Engineer: The target is ribosomal protein uL23 from Rickettsia rickettsii: MSAYKYYDLIRKPIITEKTTTLSEQNKYAFYVDKFAEKLTLKKAIEEIFKVKVKKVNILNVKGKKKRFKGIIGTQINRKKAIVTLEKDHNIDFAGGIK

The starting binder is a nanobody: EVQLVESGGGLVQPGRSLTLSCAASGFTVSDNYMTWYRQAPGKQRELVAFIIARNTKYADSVKGRFTISRDNAKNSIYLQMNSLRPEDTALYYCAAYGEDYSSDDGFRRYWGQGTQVTVSS

Computed backbone of the complex, before any changes:
Amino acid sequence: MSAYKYYDLIRKPIITEKTTTLSEQNKYAFYVDKFAEKLTLKKAIEEIFKVKVKKVNILNVKGKKKRFKGIIGTQINRKKAIVTLEKDHNIDFAGGIK
Amino acid sequence: EVQLVESGGGLVQPGRSLTLSCAASGFTVSDNYMTWYRQAPGKQRELVAFIIARNTKYADSVKGRFTISRDNAKNSIYLQMNSLRPEDTALYYCAAYGEDYSSDDGFRRYWGQGTQVTVSS
Repeated sequence: MSAYKYYDLIRKPIITEKTTTLSEQNKYAFYVDKFAEKLTLKKAIEEIFKVKVKKVNILNVKGKKKRFKGIIGTQINRKKAIVTLEKDHNIDFAGGIK
Repeated sequence: EVQLVESGGGLVQPGRSLTLSCAASGFTVSDNYMTWYRQAPGKQRELVAFIIARNTKYADSVKGRFTISRDNAKNSIYLQMNSLRPEDTALYYCAAYGEDYSSDDGFRRYWGQGTQVTVSS
């Protein structure tokens, strides 16, 4: 139950106009480790941000079919997590999103 | 290419202060999860502090004495270390995840080479 283990699960927050809209629904998006699982991500977010997590949805984004003028390349696979917090909990990304 | 360069270490007396810097290139510190670690000889590497967006966290051993901060204009993070103790003696590293096209998940953890802090009479 080492804090270092949990900190290595999260790669970076996903901060876009669409993910900003998710925060109005108390949902937050992250790129996460390839092998991350729902339970361990829940614990990681709770420990890092001192919040309670209601649920975690994991999305596997396939990295294929990107074309760069004359070259067909494979985009790297990504794993995303959408974290829904319990009522009255939030994560403040003001330094990262504004 | 991502690079992290630590500086600001040195030999100081107990009770004094020191500021470490970590200059980043190849990515933007404001968009990333940045961490300070330290490792004393014969010890495991331990987390000291991290910053993600406006959230900062500290190891219990340094709470109230150390402050992590970010300067977006210089693309750097800092570790202000006050009230230094002999047990703070260690090699201090900064770390971050950056994009890496050769990696399976497209991210790689980058480390600086470290800057030595020695607290001794």

Where do they meet?

Analyst: The binder's CDR2 covers a hydrophobic patch of target P13, I48, F49 and F93, while CDR3 meets charged target residues, including D8, R11, K34 and R78. Numbering is sequential along each chain, without an antibody scheme. Every structure and outcome here comes from computation, not measurement.

Engineer: Imagine the starting binder with Y97M and Y101P. How does its affinity compare?

Analyst: Predicted affinity is comparable, so the start remains the incumbent, our best design so far. Methionine still lies against target R11 but loses tyrosine's hydrogen bond to it, while the proline backbone bonds to target T74. The pose also shifts, obscuring each substitution's effect.

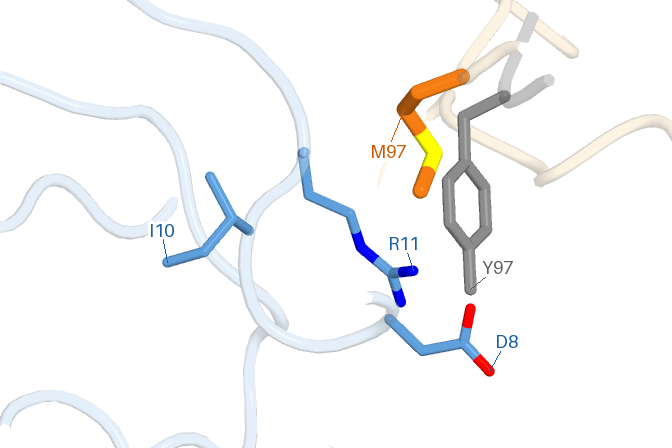
Y97M beside target D8, I10 and R11, with the old side chain gray, the new one orange and target residues blue. Throughout, dashed lines are the polar contacts of just the one model drawn; the text follows the consensus of the predictions, so the two can differ.

Engineer: Any binding benefit from A53L with Y101P?

Analyst: Yes, a predicted benefit, and both carry forward. Alanine reaches only target F93, whereas leucine also meets P13 and F49, plausibly filling the hydrophobic patch better. Proline only grazes the target, but binder E99 gains a salt bridge to target R78, so leucine cannot take sole credit.

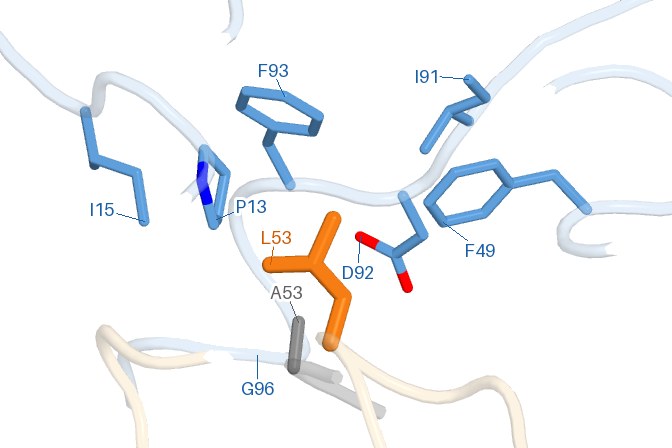
A53L among target P13, F49 and F93.

Engineer: Summarise the consequence of I52L, E99Y and D105G.

Analyst: Reduced binding is predicted, and the incumbent stays. Leucine keeps isoleucine's contacts and adds target I10. The other substitutions remove salt bridges to target R78 and R11. Losing both acids beside this basic surface may outweigh tyrosine's new hydrogen bond to target Q75.

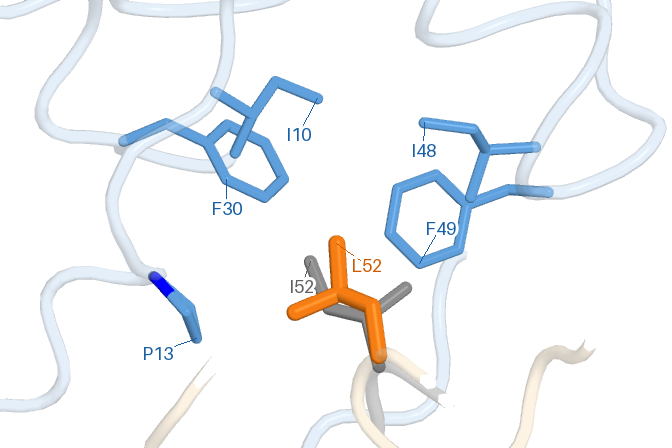
I52L beside target I10, P13 and F49.

Engineer: How do F50H, K57E and S103L change binding?

Analyst: They leave predicted binding about as it is, and none is kept. Histidine preserves the ring contacts with target Y7 and I48, position 57 moves from target Y7 to K50, and leucine, like serine, only brushes target I76. Binder D105 loses its bridge to target R11 without evident net cost.

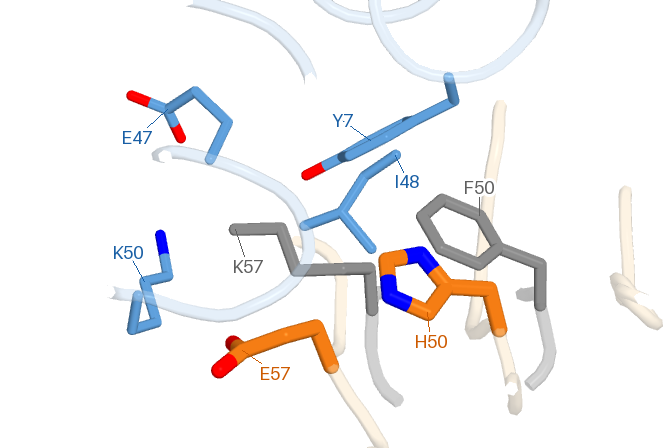
K57E and F50H near target Y7, I48 and K50.

Engineer: True or false: with K57V and G98L, the binder no longer binds as well as the incumbent.

Analyst: True, it is predicted to bind less well, so both are dropped. Valine trades target Y7 for A3, Y4 and I48, while position 98 finds no stable partner either way. Binder L53 loses target F49, and binder Y97 its hydrogen bond to target R11. Replacing a flexible glycine may disturb the loop.

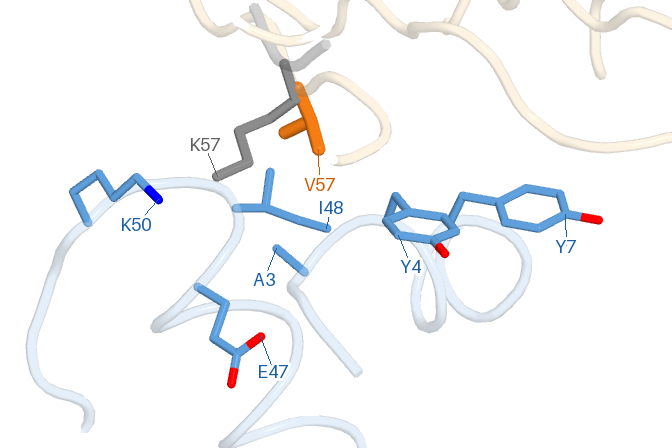
K57V near target A3, Y4, Y7 and I48.

Engineer: Suppose K57V comes with Y33I instead. How does affinity compare?

Analyst: Predicted affinity is slightly higher, making this the incumbent. Isoleucine gives up tyrosine's packing and backbone hydrogen bond with target Y7, keeps I10 and adds K12. Valine retains target Y7 and adds the nonpolar I48. Since K57V appears in both a loss and a gain, its companions seem to matter.

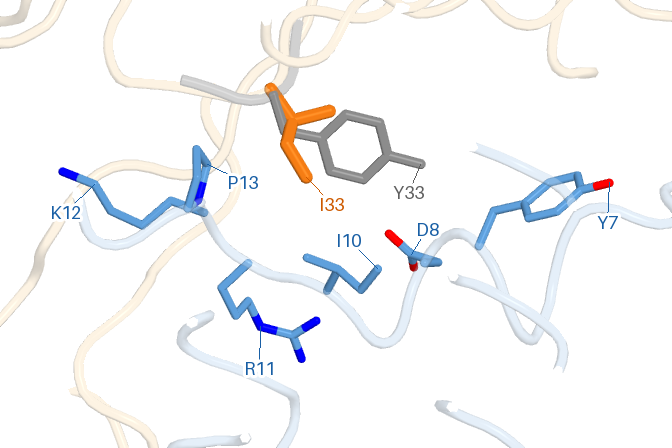
Y33I beside target Y7, I10 and K12.

Engineer: Do D31M, F50E and F107L bring any benefit?

Analyst: None. They are a predicted liability and are discarded. Glutamate loses phenylalanine's packing against target Y7 and I48, probably a poor setting for a charge. Leucine holds target R11 and Y31 but loses K12, and binder position 31 remains peripheral. Binder I52 and L53 also lose hydrophobic contacts.

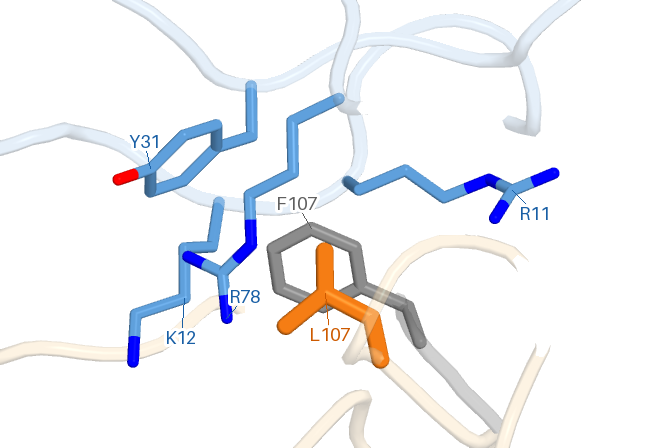
F107L among target R11, K12, Y31 and R78.

Engineer: What is the consequence of I33L with D105T?

Analyst: Essentially unaltered binding is predicted, so the incumbent stands. Leucine keeps target I10 but loses K12. Threonine gives up the salt bridge to target R11, yet also removes a negative charge near target D33, and those effects may offset each other.

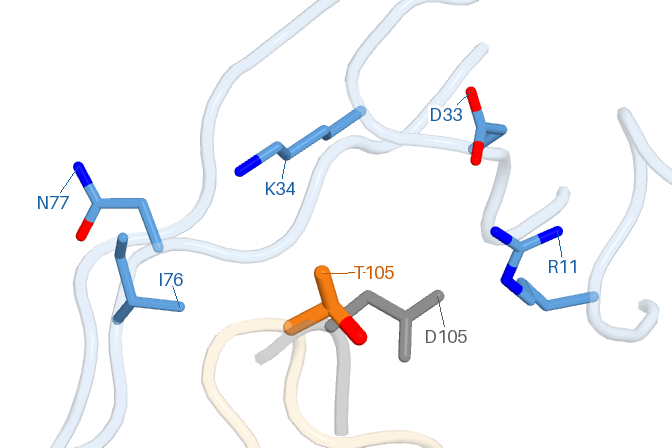
D105T near target R11, D33 and K34.

Engineer: Briefly, what do L53M and R109K do to binding?

Analyst: Modelled binding stays about level, and neither is adopted. Methionine keeps leucine's partners and adds target F30 and I91, while lysine preserves the salt bridge to target D8. Both conserve the chemistry, and the wider contact brings no net gain, perhaps because binder E99 loses its bridge to target R78.

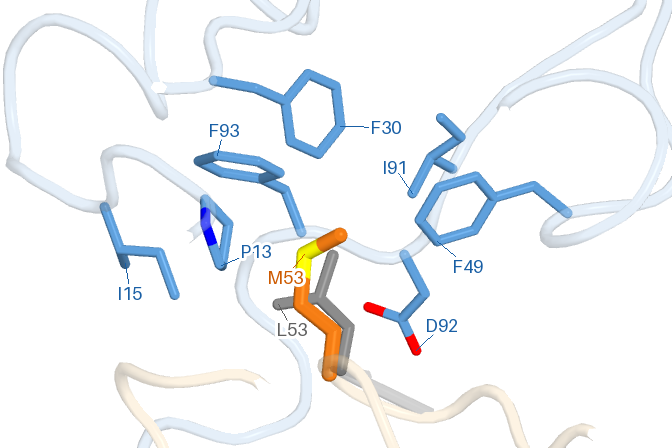
L53M among target P13, F30, F49, I91 and F93.

Engineer: True or false: I33T, R54G and Y97M weaken binding.

Analyst: True, as predicted, and the incumbent holds. Threonine loses isoleucine's packing against target I10 and K12, glycine removes a salt bridge to target D92, and methionine loses the hydrogen bond tyrosine now makes to target D8. Y97M is tolerated in the first trial, which casts suspicion on the other two, though the background differs.

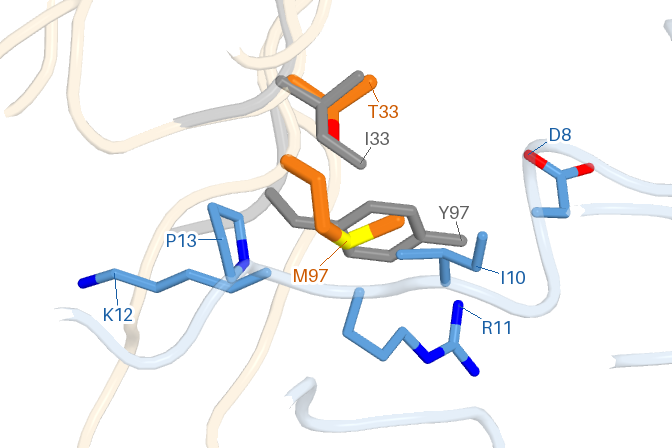
I33T and Y97M near target D8, I10, R11 and K12.

Engineer: Picture the incumbent with only E99D and G106H. How does affinity compare?

Analyst: Computed affinity is roughly unchanged, so neither is retained. The shorter aspartate loses the bridge to target R78, while histidine rests against target K66, I76 and R78, where glycine offers almost nothing. The gain may balance the loss.

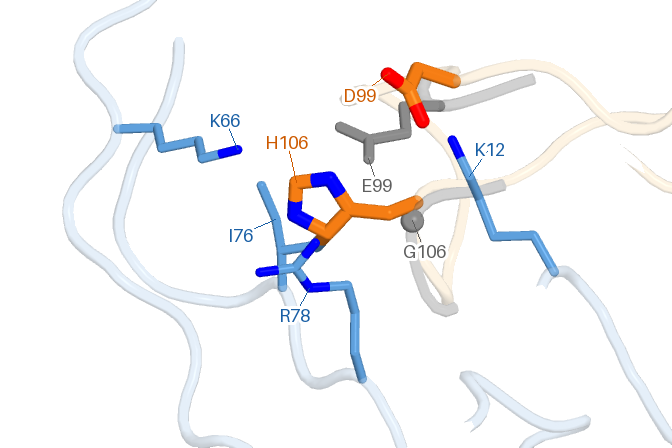
G106H and E99D near target K66, I76 and R78.

Engineer: Any benefit from I33L, N55L and R109H?

Analyst: None. Predicted binding is far worse, and they are rejected. Histidine, shorter than arginine and mostly neutral, loses the salt bridge to target D8. Binder L33 loosens from target I10 and K12. Binder L55 still meets target F49, but binder I52 and L53 lose it. I33L is tolerated earlier, so the other substitutions, or the combination, are likelier causes.

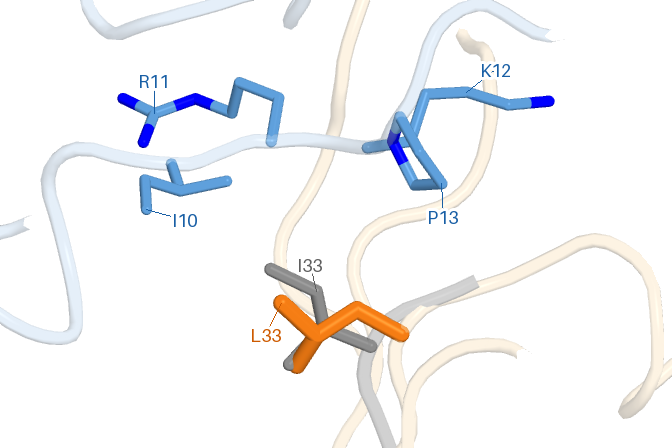
I33L beside target I10, R11 and K12.

Engineer: Sum up the effect of E99D, S102Y and S103G.

Analyst: Enhanced binding is predicted, and all three enter the incumbent. Here aspartate keeps the bridge to target R78, which also gains a hydrogen bond from the backbone of binder G106. Tyrosine and glycine merely skim target K66 and I76, replacing serines without steady contacts. The loop may settle better, but direct contacts explain little.

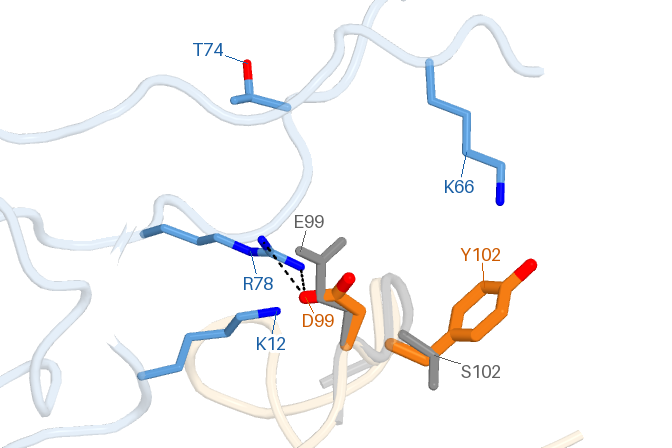
E99D and S102Y near target K66 and R78.

Engineer: How do Y97Q and F107Q change binding?

Analyst: They erode predicted binding and are not kept. Binder Q97 exchanges a hydrogen bond to target D8 for bonds to Y7 and I10. Binder Q107 bonds to target R11 but loses the ring's contacts with K12, Y31 and R78. New hydrogen bonds apparently fail to replace aromatic packing.

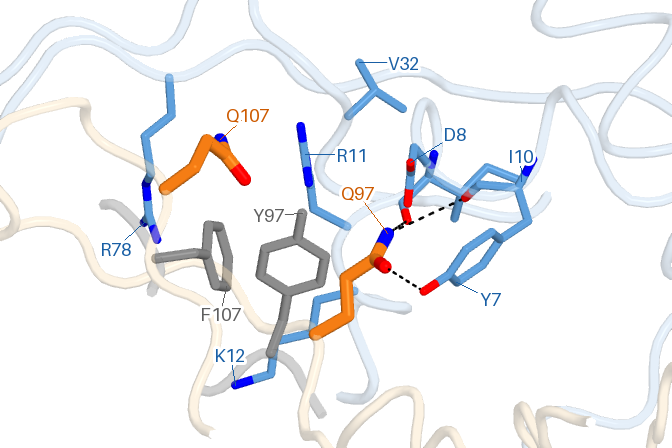
Y97Q and F107Q among target Y7, D8, R11 and R78.

Engineer: True or false: with V57K and Y97I, the binder falls short of the incumbent.

Analyst: True, weaker binding is expected, so the incumbent remains. Lysine keeps valine's contacts and bridges to target E47, but sits near the like charge of target K50. Isoleucine still touches target R11 but cannot hydrogen bond to D8. Either substitution could be responsible.

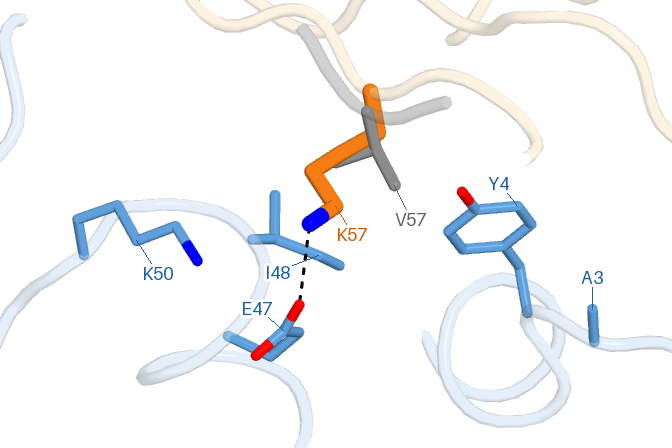
V57K near target Y4, E47, I48 and K50.

Engineer: Which design is best overall?

Analyst: The one carrying Y33I, A53L, K57V, E99D, Y101P, S102Y and S103G: EVQLVESGGGLVQPGRSLTLSCAASGFTVSDNIMTWYRQAPGKQRELVAFIILRNTVYADSVKGRFTISRDNAKNSIYLQMNSLRPEDTALYYCAAYGDDPYGDDGFRRYWGQGTQVTVSS

It is predicted to bind far better than the start, with moderate confidence in the modelled interface.

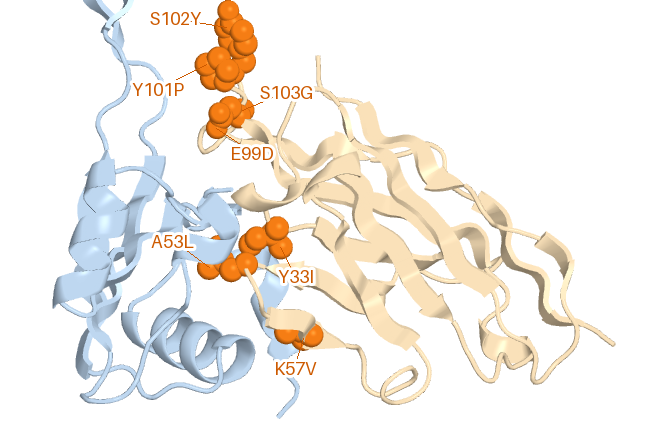
The final complex, with the target pale blue, the binder pale orange and side chains that differ from the start as orange spheres.

Engineer: What does this target want from a binder?

Analyst: The predictions favor a hydrophobic CDR2: a ring at 50 against target Y7 and I48, isoleucine at 52, and leucine or methionine at 53 over target P13, F49 and F93. Branched nonpolar residues at binder 33 and 57 help slightly as a pair.

They also favor aromatics at binder 97 and 107 around target R11, positive charges at binder 54 and 109 facing target D92 and D8, and an acid at binder 99 facing target R78, although that bridge is sometimes dispensable.

Every trial combines substitutions, so these preferences are inferences. They argue against a charge at binder 50, stripping the acids from 99 and 105 together, making both 97 and 107 glutamine, adding bulk at 98, or giving up the positive charge at 109.